# Design review: an antibody Fv against a FeoA-like protein

The target was a ferrous iron transporter FeoA-like domain-containing protein.

Target sequence: MTTQPHQRTHGHGAPQRMKLTELPTGASGRVCELSGKVEVCQRLREMGFCESAVVDKISGRHTLLCQLCGVRVALSSVAAQHIVVEPIRGAAGRAA

Starting Fv, numbered sequentially along each chain: VH: QVQLVQSGAEVKKPGASVKVSCKASGYTTTDLYMNWMRQAPGQGLEWMGWIDKELDVATYADKFQGRVTFTLDTSISTAYMELSRLRSDDTAVYYCARSDDSDSPFDLDKWGQGTLVTVSS VL: DVVMTQSPLSLPVTLGQPASISCRSSQSLLTSDGKDALHWYLQKPGQSPQLLIYLASNRRWGVPDRFSGSGSGTDFTLKISRVEAEDVGVYYCMQRRKPPLTFGQGTKLEIK

Backbone model:
């Protein structure tokens, strides 16, 4: 048994998950969940928002601009509310 | 069956912009989306990106981001691709394409006839 | 980006003989539902591409049964059991597993 700080899979802090709309401009996040109807989730995965994908938020108030690996995505805040991310700490937080 | 009819050939100078239209006709669907590809003379196919108006999402391949904009006018079932700051290596046939099956938007089984854009001094 | 590599790039074939085209991807195209997100297109001279085979092995309605697709994961094959004159053109594989969508370089099939 490790003597590291108790490691519940999520247990080292407050909930870190947030909607992509809540991710600060200039920050990066890792997709951990898609919410909503199956059709919407499937479409979002096809656009590049599959689980574990790294998303860099470039800009956004009403329309979000995000960078994923190989593509840049413009999406409405309504669409972005279906995407849940874990913020990536550090200067890079970069996708592959 | 859905048919995609594109606007006619264009000749442009470097630095200009071009806007290619793609009108869907035949029966209509409730899904409002379009993919864009191009093919330089004697070369292979290259995906530029797509727009899904139902989800209000546009996705651009990195090579074209910042120079290309996709729009879709649902009232006339017409998609548009605008490419700016044209260079001679943008000379290509530009295609719109979509799926007949709305559950599989990237199957690309319906293609427009293509629009030749020539960029020369 | 997923890199798609076709071979051969040039395929001269005698009428009535079989033809085979290979397509390899740099990453697995297998989705969680057990389907391979790989399509085959034919672009006949002067025409737009047309879909032949979807999800590796399914013929689109109206495509002759002399066309068949096989393979899974990263290795895929398109076969034509008996080449006909109307089969001339450039064949492309395309992956739709994840954006950006990417095509192979194309295989030009010609009657020799």
């Amino acid at each position: 048994m490790t003597t590291q700080p108790h490691q519940r899979t999520h247990g080292h802090g407050a909930p870190q998950r947030m909607k992509l709309t809540e991710l600060p401009t200039g920050a990066s996040g890792r997709v951990c969940e898609l919410s909503g109807k199956v059709e919407v989730c499937q479409r979002l995965r096809e656009m590049g928002f599959c689980e574990s994908a790294v998303v860099d938020k470039i800009s956004g108030r009403h329309t979000l601009l995000c960078q994923l690996c190989g593509v840049r995505v413009a999406l409405s805040s309504v669409a972005a509310q279906h995407i849940v991310v874990e913020p990536i700490r550090g200067a890079a937080g970069r996708a592959a | 069956q859905v048919q995609l009819v594109q606007s006619g050939a264009e000749v442009k100078k470097p630095g200009a912009s071009v806007k290619v239209s793609c009108k869907a006709s035949g029966y209509t669907t409730t899904d409002l989306y379009m993919n864009w590809m191009r093919q330089a003379p004697g070369q292979g196919l290259e995906w530029m990106g797509w727009i899904d108006k139902e989800l209000d999402v546009a996705t651009y391949a990195d090579k074209f981001q910042g120079r290309v904009t996709f729009t879709l006018d649902t009232s006339i079932s017409t998609a548009y691709m605008e490419l700016s700051r044209l260079r001679s290596d943008d000379t290509a046939v530009y295609y719109c394409a979509r799926s007949d099956d709305s559950d599989s938007p990237f199957d690309l089984d319906k293609w427009g006839q293509g629009t030749l854009v020539t960029v020369s001094s | 980006d997923v890199v798609m590599t076709q071979s051969p790039l040039s395929l001269p074939v005698t009428l009535g003989q079989p033809a085979s085209i290979s397509c390899r991807s740099s990453q697995s195209l297998l989705t969680s539902d057990g389907k391979d997100a790989l399509h085959w297109y034919l672009q006949k001279p002067g025409q737009s591409p047309q879909l032949l085979i979807y999800l590796a092995s399914n013929r689109r309605w109206g495509v002759p049964d002399r066309f068949s697709g096989s393979g899974s994961g990263t290795d895929f094959t398109l076969k034509i059991s008996r080449v006909e004159a109307e089969d001339v053109g450039v064949y492309y594989c395309m992956q739709r597993r994840k954006p950006p969508l990417t095509f192979g370089q194309g295989t030009k099939l010609e009657i020799k």

All structures and effects on binding were computed, and none was tested experimentally.

## Light P100→S

Light P100, in CDR-L3, rested against target G70 and V71. Substituting serine made the Fv a worse predicted binder, and the starting design remained the running best. The serine hydrogen-bonded to the backbone of target G70, but the packing disappeared, as did a backbone hydrogen bond between heavy S102 and target R43. The rigid, nonpolar ring probably suited this patch better than a hydroxyl.

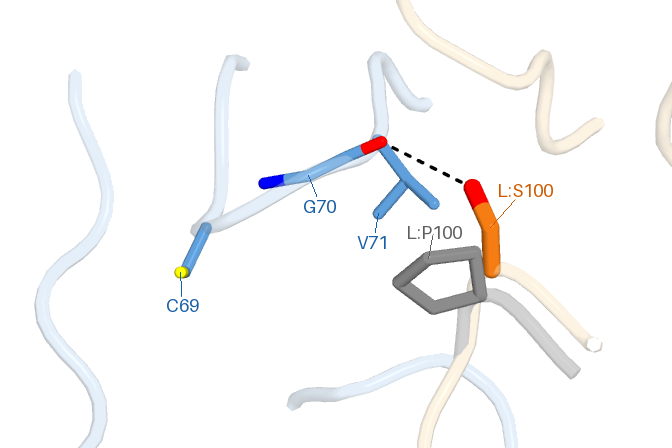
Light P100→S beside target G70 and V71, with the old side chain gray, the new one orange and target residues blue. These views use one predicted model apiece and draw its polar contacts as dashes; the text goes by what most predictions agree on, which may be fewer bonds.

## Heavy D31→S

Heavy D31, in CDR-H1, had no stable contact with the target. Between the running best and the serine variant, neither was predicted to bind better, and aspartate stayed. Serine also failed to engage the target, which likely explained the tie.

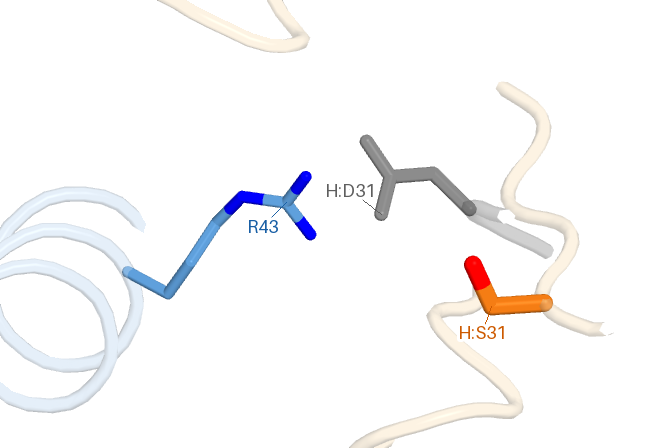
Heavy D31→S, shown with target R43.

## Heavy D52→S/D56→N

In CDR-H2, heavy D52 formed a salt bridge with target R43 and touched M47, while heavy D56 lay against target S76, sharing a backbone hydrogen bond. The model rated the substituted interface about as strong as before, and the pair was not adopted. Heavy N56 preserved the contacts, as expected for a main-chain bond. Heavy S52 disengaged, and contacts from heavy L55 to target V40 and heavy S102 to target R43 also lapsed. Why these losses cost so little was unclear.

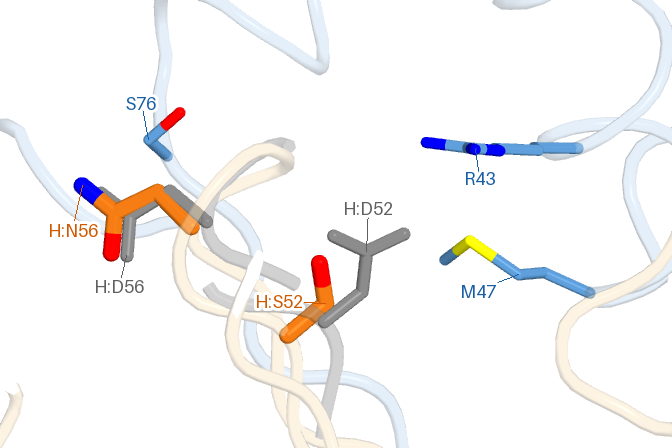
Heavy D52→S/D56→N with target R43, M47 and S76.

## Heavy V57→A

Heavy V57, in CDR-H2, packed against target M47 and L75. Following the substitution to alanine, predicted binding was enhanced, and this design became the running best. Alanine reached the same residues, and heavy L55 gained a backbone hydrogen bond to target S76. Trimming the branched side chain may have let the loop settle more closely against the target.

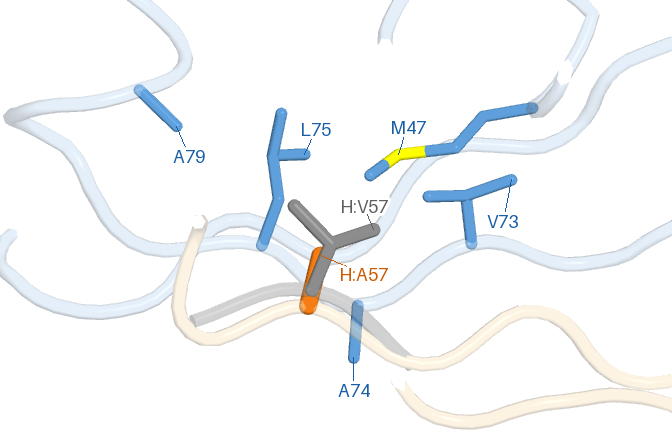
Heavy V57→A among target M47, V73, L75 and A79.

## Heavy E54→D/L55→H/T59→I

In the running best's CDR-H2, heavy E54 formed a salt bridge with target R43, heavy L55 nestled among target R43, L44, M47 and A79, and heavy T59 covered target V71 and V73. The combined effect was to reduce predicted binding sharply, and the design was dropped. The model could not place the Fv reliably, so no new contacts could be read. A polar histidine in a largely hydrophobic site was one possible cause.

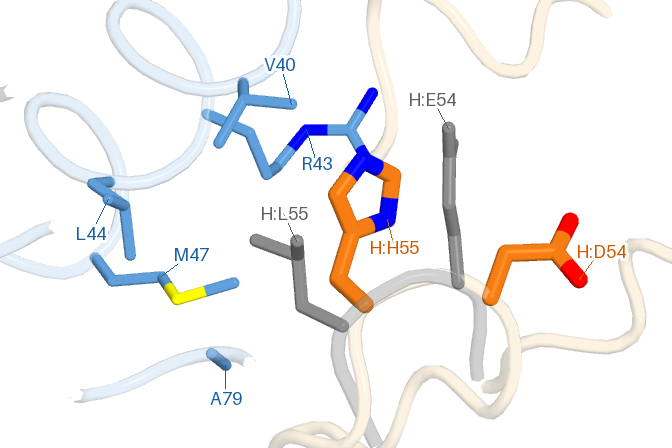
Heavy E54→D/L55→H with target R43, L44, M47 and A79.

## Heavy T59→W

Heavy T59 lay over V71 and V73 on a target strand. Tryptophan here made the Fv bind worse in the model, so threonine stayed. The indole kept those contacts, reached target M47 and F49, and hydrogen-bonded to the M47 backbone. However, heavy L55 lost its bond to target S76, heavy A57 left target M47, and light P99 left target E46. The large ring apparently gained its contacts by displacing its neighbours.

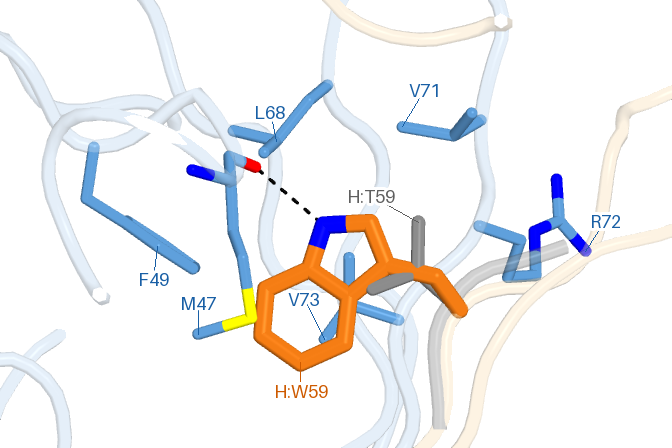
Heavy T59→W with target M47, F49, V71 and V73.

## Heavy D52→I/T59→R

Heavy D52 paired with target R43 and touched M47, and heavy T59 met target V71 and V73. Of the two designs, the running best was by far the better predicted binder and was retained. The variant had no dependable modelled pose. Since removing the aspartate had been tolerated earlier, the likelier problems were isoleucine's bulk or a long, charged arginine over the valines.

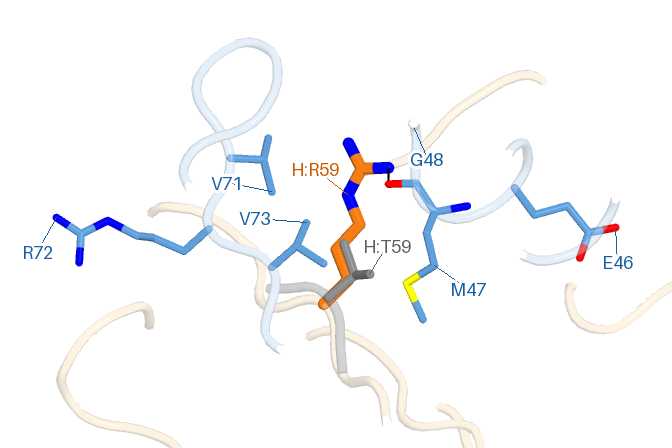
Heavy T59→R with target M47, V71, R72 and V73.

## Heavy L55→T

Heavy L55 contacted the helical target residues R43, L44, M47 and A79, and made a backbone hydrogen bond to S76. The model indicated that threonine weakened the interface, and leucine stayed. Threonine still touched target R43 and M47 but lost L44, A79 and the S76 bond. It was probably too short and polar to fill the site.

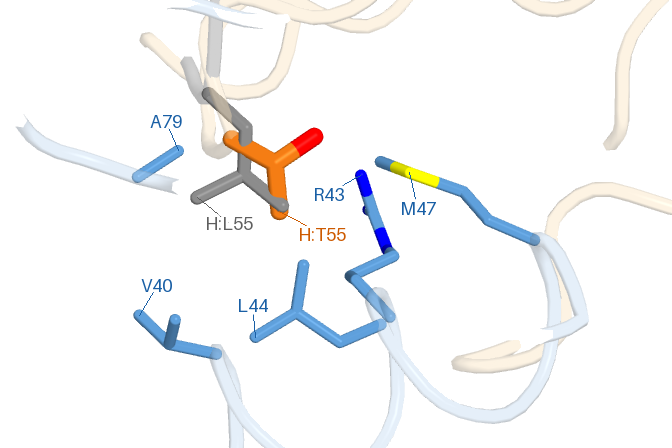
Heavy L55→T with target R43, L44, M47 and A79.

## Heavy L55→D/T59→V/P105→K

Heavy L55 occupied that helical site, heavy T59 covered the strand valines, and heavy P105, in CDR-H3, leaned on target E46. Following these substitutions, predicted binding was greatly reduced, and none was carried forward. No trustworthy pose emerged. Burying a carboxylate near target L44 and M47 was a plausible penalty, though it could not be separated from the other changes.

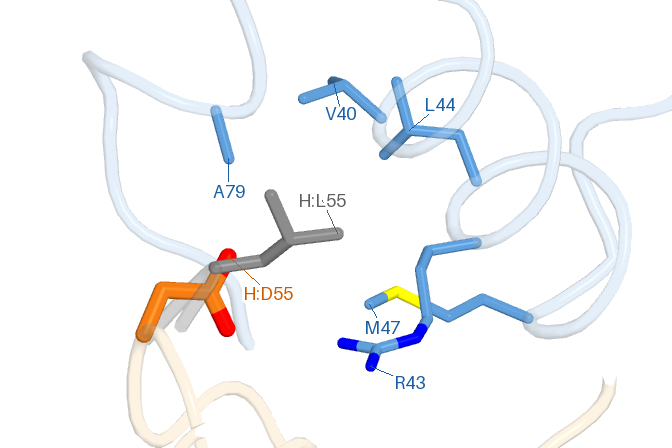
Heavy L55→D laid onto the earlier design's pose, with target R43, L44, M47 and A79.

## Heavy D52→V/L55→I/T59→Y

Heavy D52 and L55 both contacted target R43 and M47, while heavy T59 sat on target V71 and V73. Relative to the running best, this variant cut predicted binding severely and was discarded. Its placement was too uncertain to assign contacts. The β-branched valine and isoleucine may have strained CDR-H2, or tyrosine may have crowded it as tryptophan seemed to.

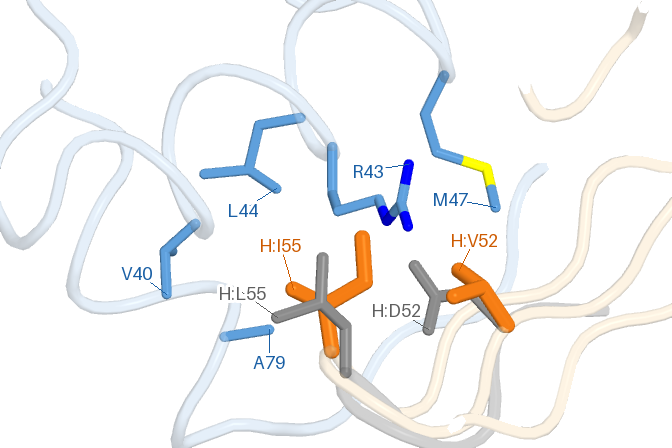
Heavy D52→V/L55→I with target V40, R43, L44 and M47.

## Heavy Y33→F / light R96→S

Heavy Y33, in CDR-H1, only grazed target R43, whereas light R96, in CDR-L3, formed a salt bridge with target E46. The pair made the Fv a poorer predicted binder and was not kept. Phenylalanine grazed target R43 much as tyrosine had, but serine made no lasting contact. The missing salt bridge was the likelier cause, although neither substitution was tried alone.

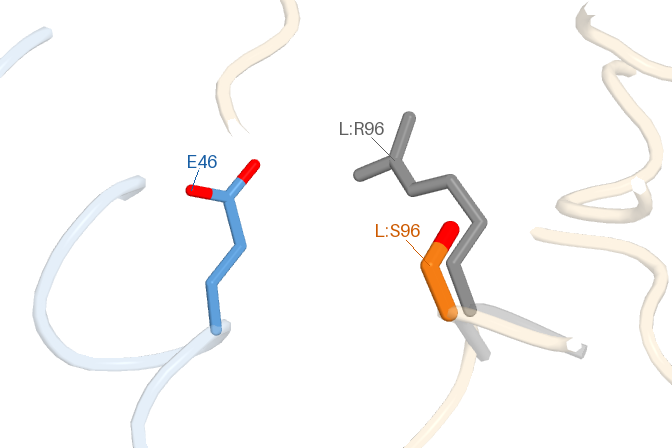
Light R96→S with target E46.

## Heavy E54→Q/S104→K

Heavy E54 was salt-bridged to target R43, and heavy S104, in CDR-H3, had no consistent target partner. Of the running best and this variant, the better predicted binder was the variant, which took its place. Glutamine hydrogen-bonded to target R43 and packed against it, while heavy D31 gained a salt bridge to that arginine. Lysine made no stable contact. The rearrangement around target R43 or the Fv's less negative charge could have accounted for the gain.

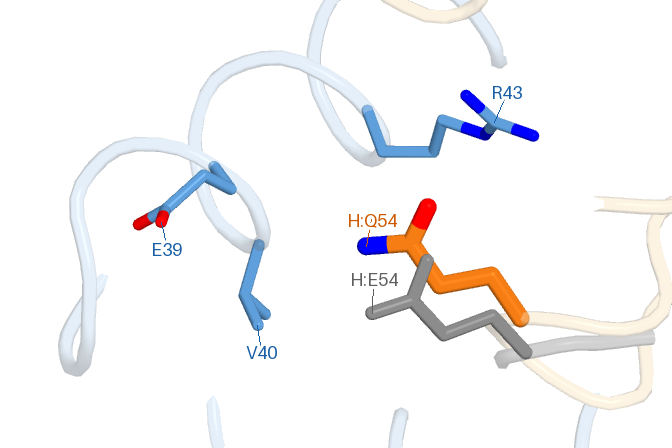
Heavy E54→Q with target E39, V40 and R43.

## Heavy L55→M/D103→Q / light A37→L

Heavy L55 filled the helical site, heavy D103 in CDR-H3 brushed target Q42, R43 and E46, and light A37 in CDR-L1 had no steady contact. According to the model, the substitutions strengthened the interface, giving a new running best. Methionine kept leucine's packing partners without the bond to target S76, glutamine skimmed target E39 and E46, and light L37 remained unengaged. Heavy D52 stopped packing against target R43 but kept its salt bridge. Flexible methionine may have fitted more comfortably, but the contacts did not explain the gain.

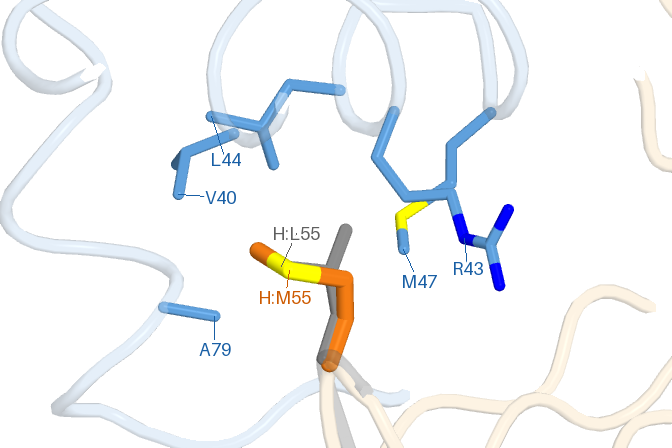
Heavy L55→M with target R43, L44, M47 and A79.

## Heavy D52→N/P105→E / light P99→R

Heavy D52 paired with target R43, heavy P105 rested on target E46, and light P99, in CDR-L3, touched target M47. After these substitutions, computed binding fell steeply, and the running best stood. Asparagine traded the salt bridge for contact with target M47, glutamate disengaged, and arginine lay along target E46 and V71, bonding to the E46 backbone.

Heavy L32 and Y33 picked up target R43 and E46 respectively, while heavy W47, Q65 and S102 lost their contacts with target V71, R72 and R43. Such scattered changes suggested a shifted Fv, perhaps because the prolines had shaped their loops or because target E46 repelled the new glutamate.

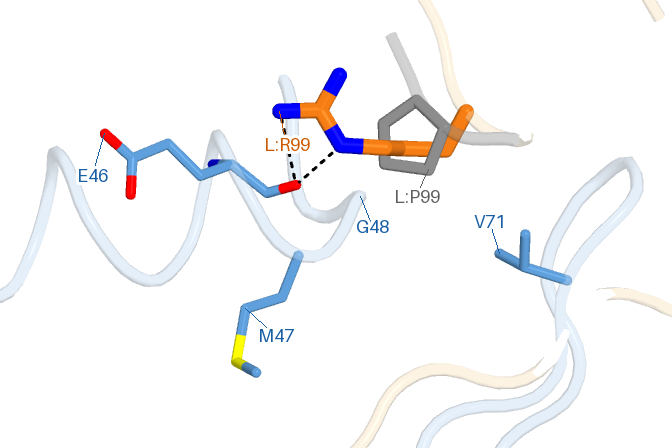
Light P99→R with target E46, M47, G48 and V71.

## Heavy Q54→D/A57→V/Q103→S

Heavy Q54 hydrogen-bonded to target R43, heavy A57 touched target M47 and L75, and heavy Q103 skimmed target E39 and E46. The variant's effect was a large drop in predicted binding, and it was set aside. Aspartate and serine only brushed target R43 and E46 respectively. Valine kept alanine's partners, but heavy M55 exchanged target A79 for V40, and heavy D62 gained packing against target V71. The lost hydrogen bond and renewed bulk at heavy position 57 probably both contributed.

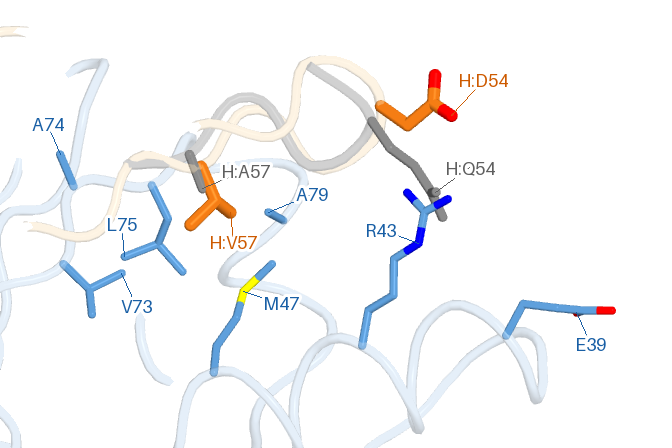
Heavy Q54→D/A57→V with target R43, M47, L75 and A79.

## Heavy M55→W/A57→W

Heavy M55 sat among target R43, L44, M47 and A79, beside heavy A57 on target M47 and L75. The tryptophans made the Fv a far worse predicted binder and were rejected. Heavy W57 took over methionine's site, leaving heavy W55 with only target V40. Although heavy D62 gained packing against target V71, heavy D56 lost its backbone bond and packing with target S76. The rings likely prised that part of the loop off the strand.

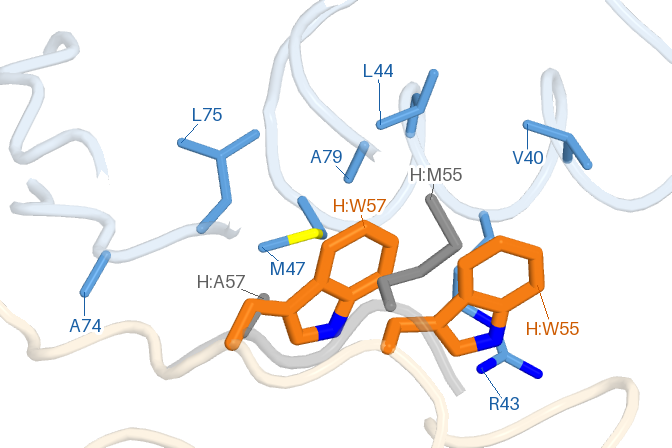
Heavy M55→W/A57→W with target V40, R43, M47, L75 and A79.

## Heavy Y33→F/Q103→Y / light P99→E

Heavy Y33 made glancing contact with target R43, as did heavy Q103 with target E39 and E46, while light P99 lay against target M47. Of the two designs, the running best was much the stronger predicted binder and was kept. The model found no convincing placement for the variant. Replacing proline with an acid near target E46 was a possible, unisolated cause.

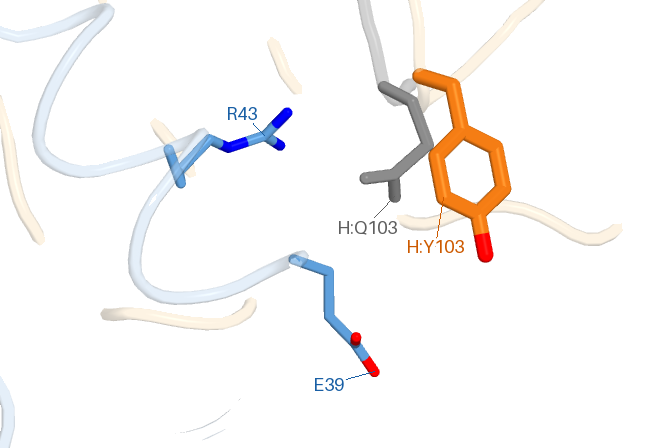
Heavy Q103→Y laid onto the earlier design's pose, with target E39 and R43.

## Heavy E54→Q/L55→M/V57→A/D103→Q/S104→K / light A37→L

The best design overall carried these substitutions. It had a confidently modelled interface and was predicted to bind far better than the starting Fv.

Final sequence: VH: QVQLVQSGAEVKKPGASVKVSCKASGYTTTDLYMNWMRQAPGQGLEWMGWIDKQMDAATYADKFQGRVTFTLDTSISTAYMELSRLRSDDTAVYYCARSDDSQKPFDLDKWGQGTLVTVSS VL: DVVMTQSPLSLPVTLGQPASISCRSSQSLLTSDGKDLLHWYLQKPGQSPQLLIYLASNRRWGVPDRFSGSGSGTDFTLKISRVEAEDVGVYYCMQRRKPPLTFGQGTKLEIK

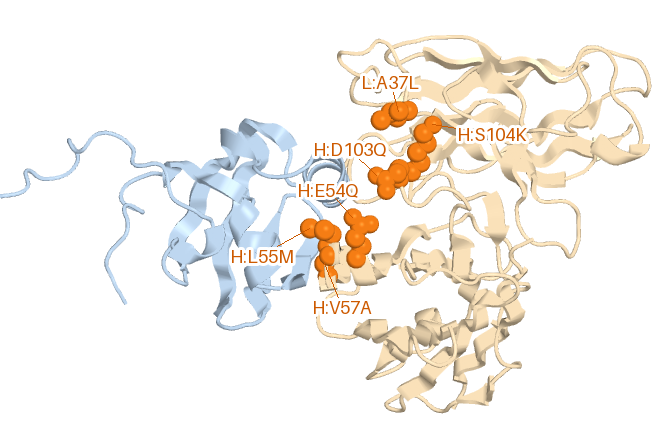
The final complex, with the target pale blue, the binder pale orange and side chains that differ from the start as orange spheres.

The predictions favored a binder that paired its backbone with the target's, through heavy D56, A58, Y60 and D62 against target S76, A74, R72 and G70. Small side chains suited this stretch: alanine outperformed valine at heavy 57, and threonine outperformed tryptophan at heavy 59. Heavy W47 and light P100 covered target V71, and heavy Q65 held target R72.

On the helical side, the predictions favored leucine or methionine at heavy 55, long and hydrophobic enough to reach target L44 and A79. Target R43 took polar partners, heavy Q54 and D52, although the latter was dispensable in one design. Target E46 was best served by the positive charge of light R96, with heavy P105 and F106 packed alongside.

The predictions disfavored short polar residues at heavy 55, bulky ones at heavy 57 or 59, and designs that replaced heavy P105, light P99 or light P100, though only the last proline was tested alone. Added contacts did not help when they came at the expense of the surrounding fit.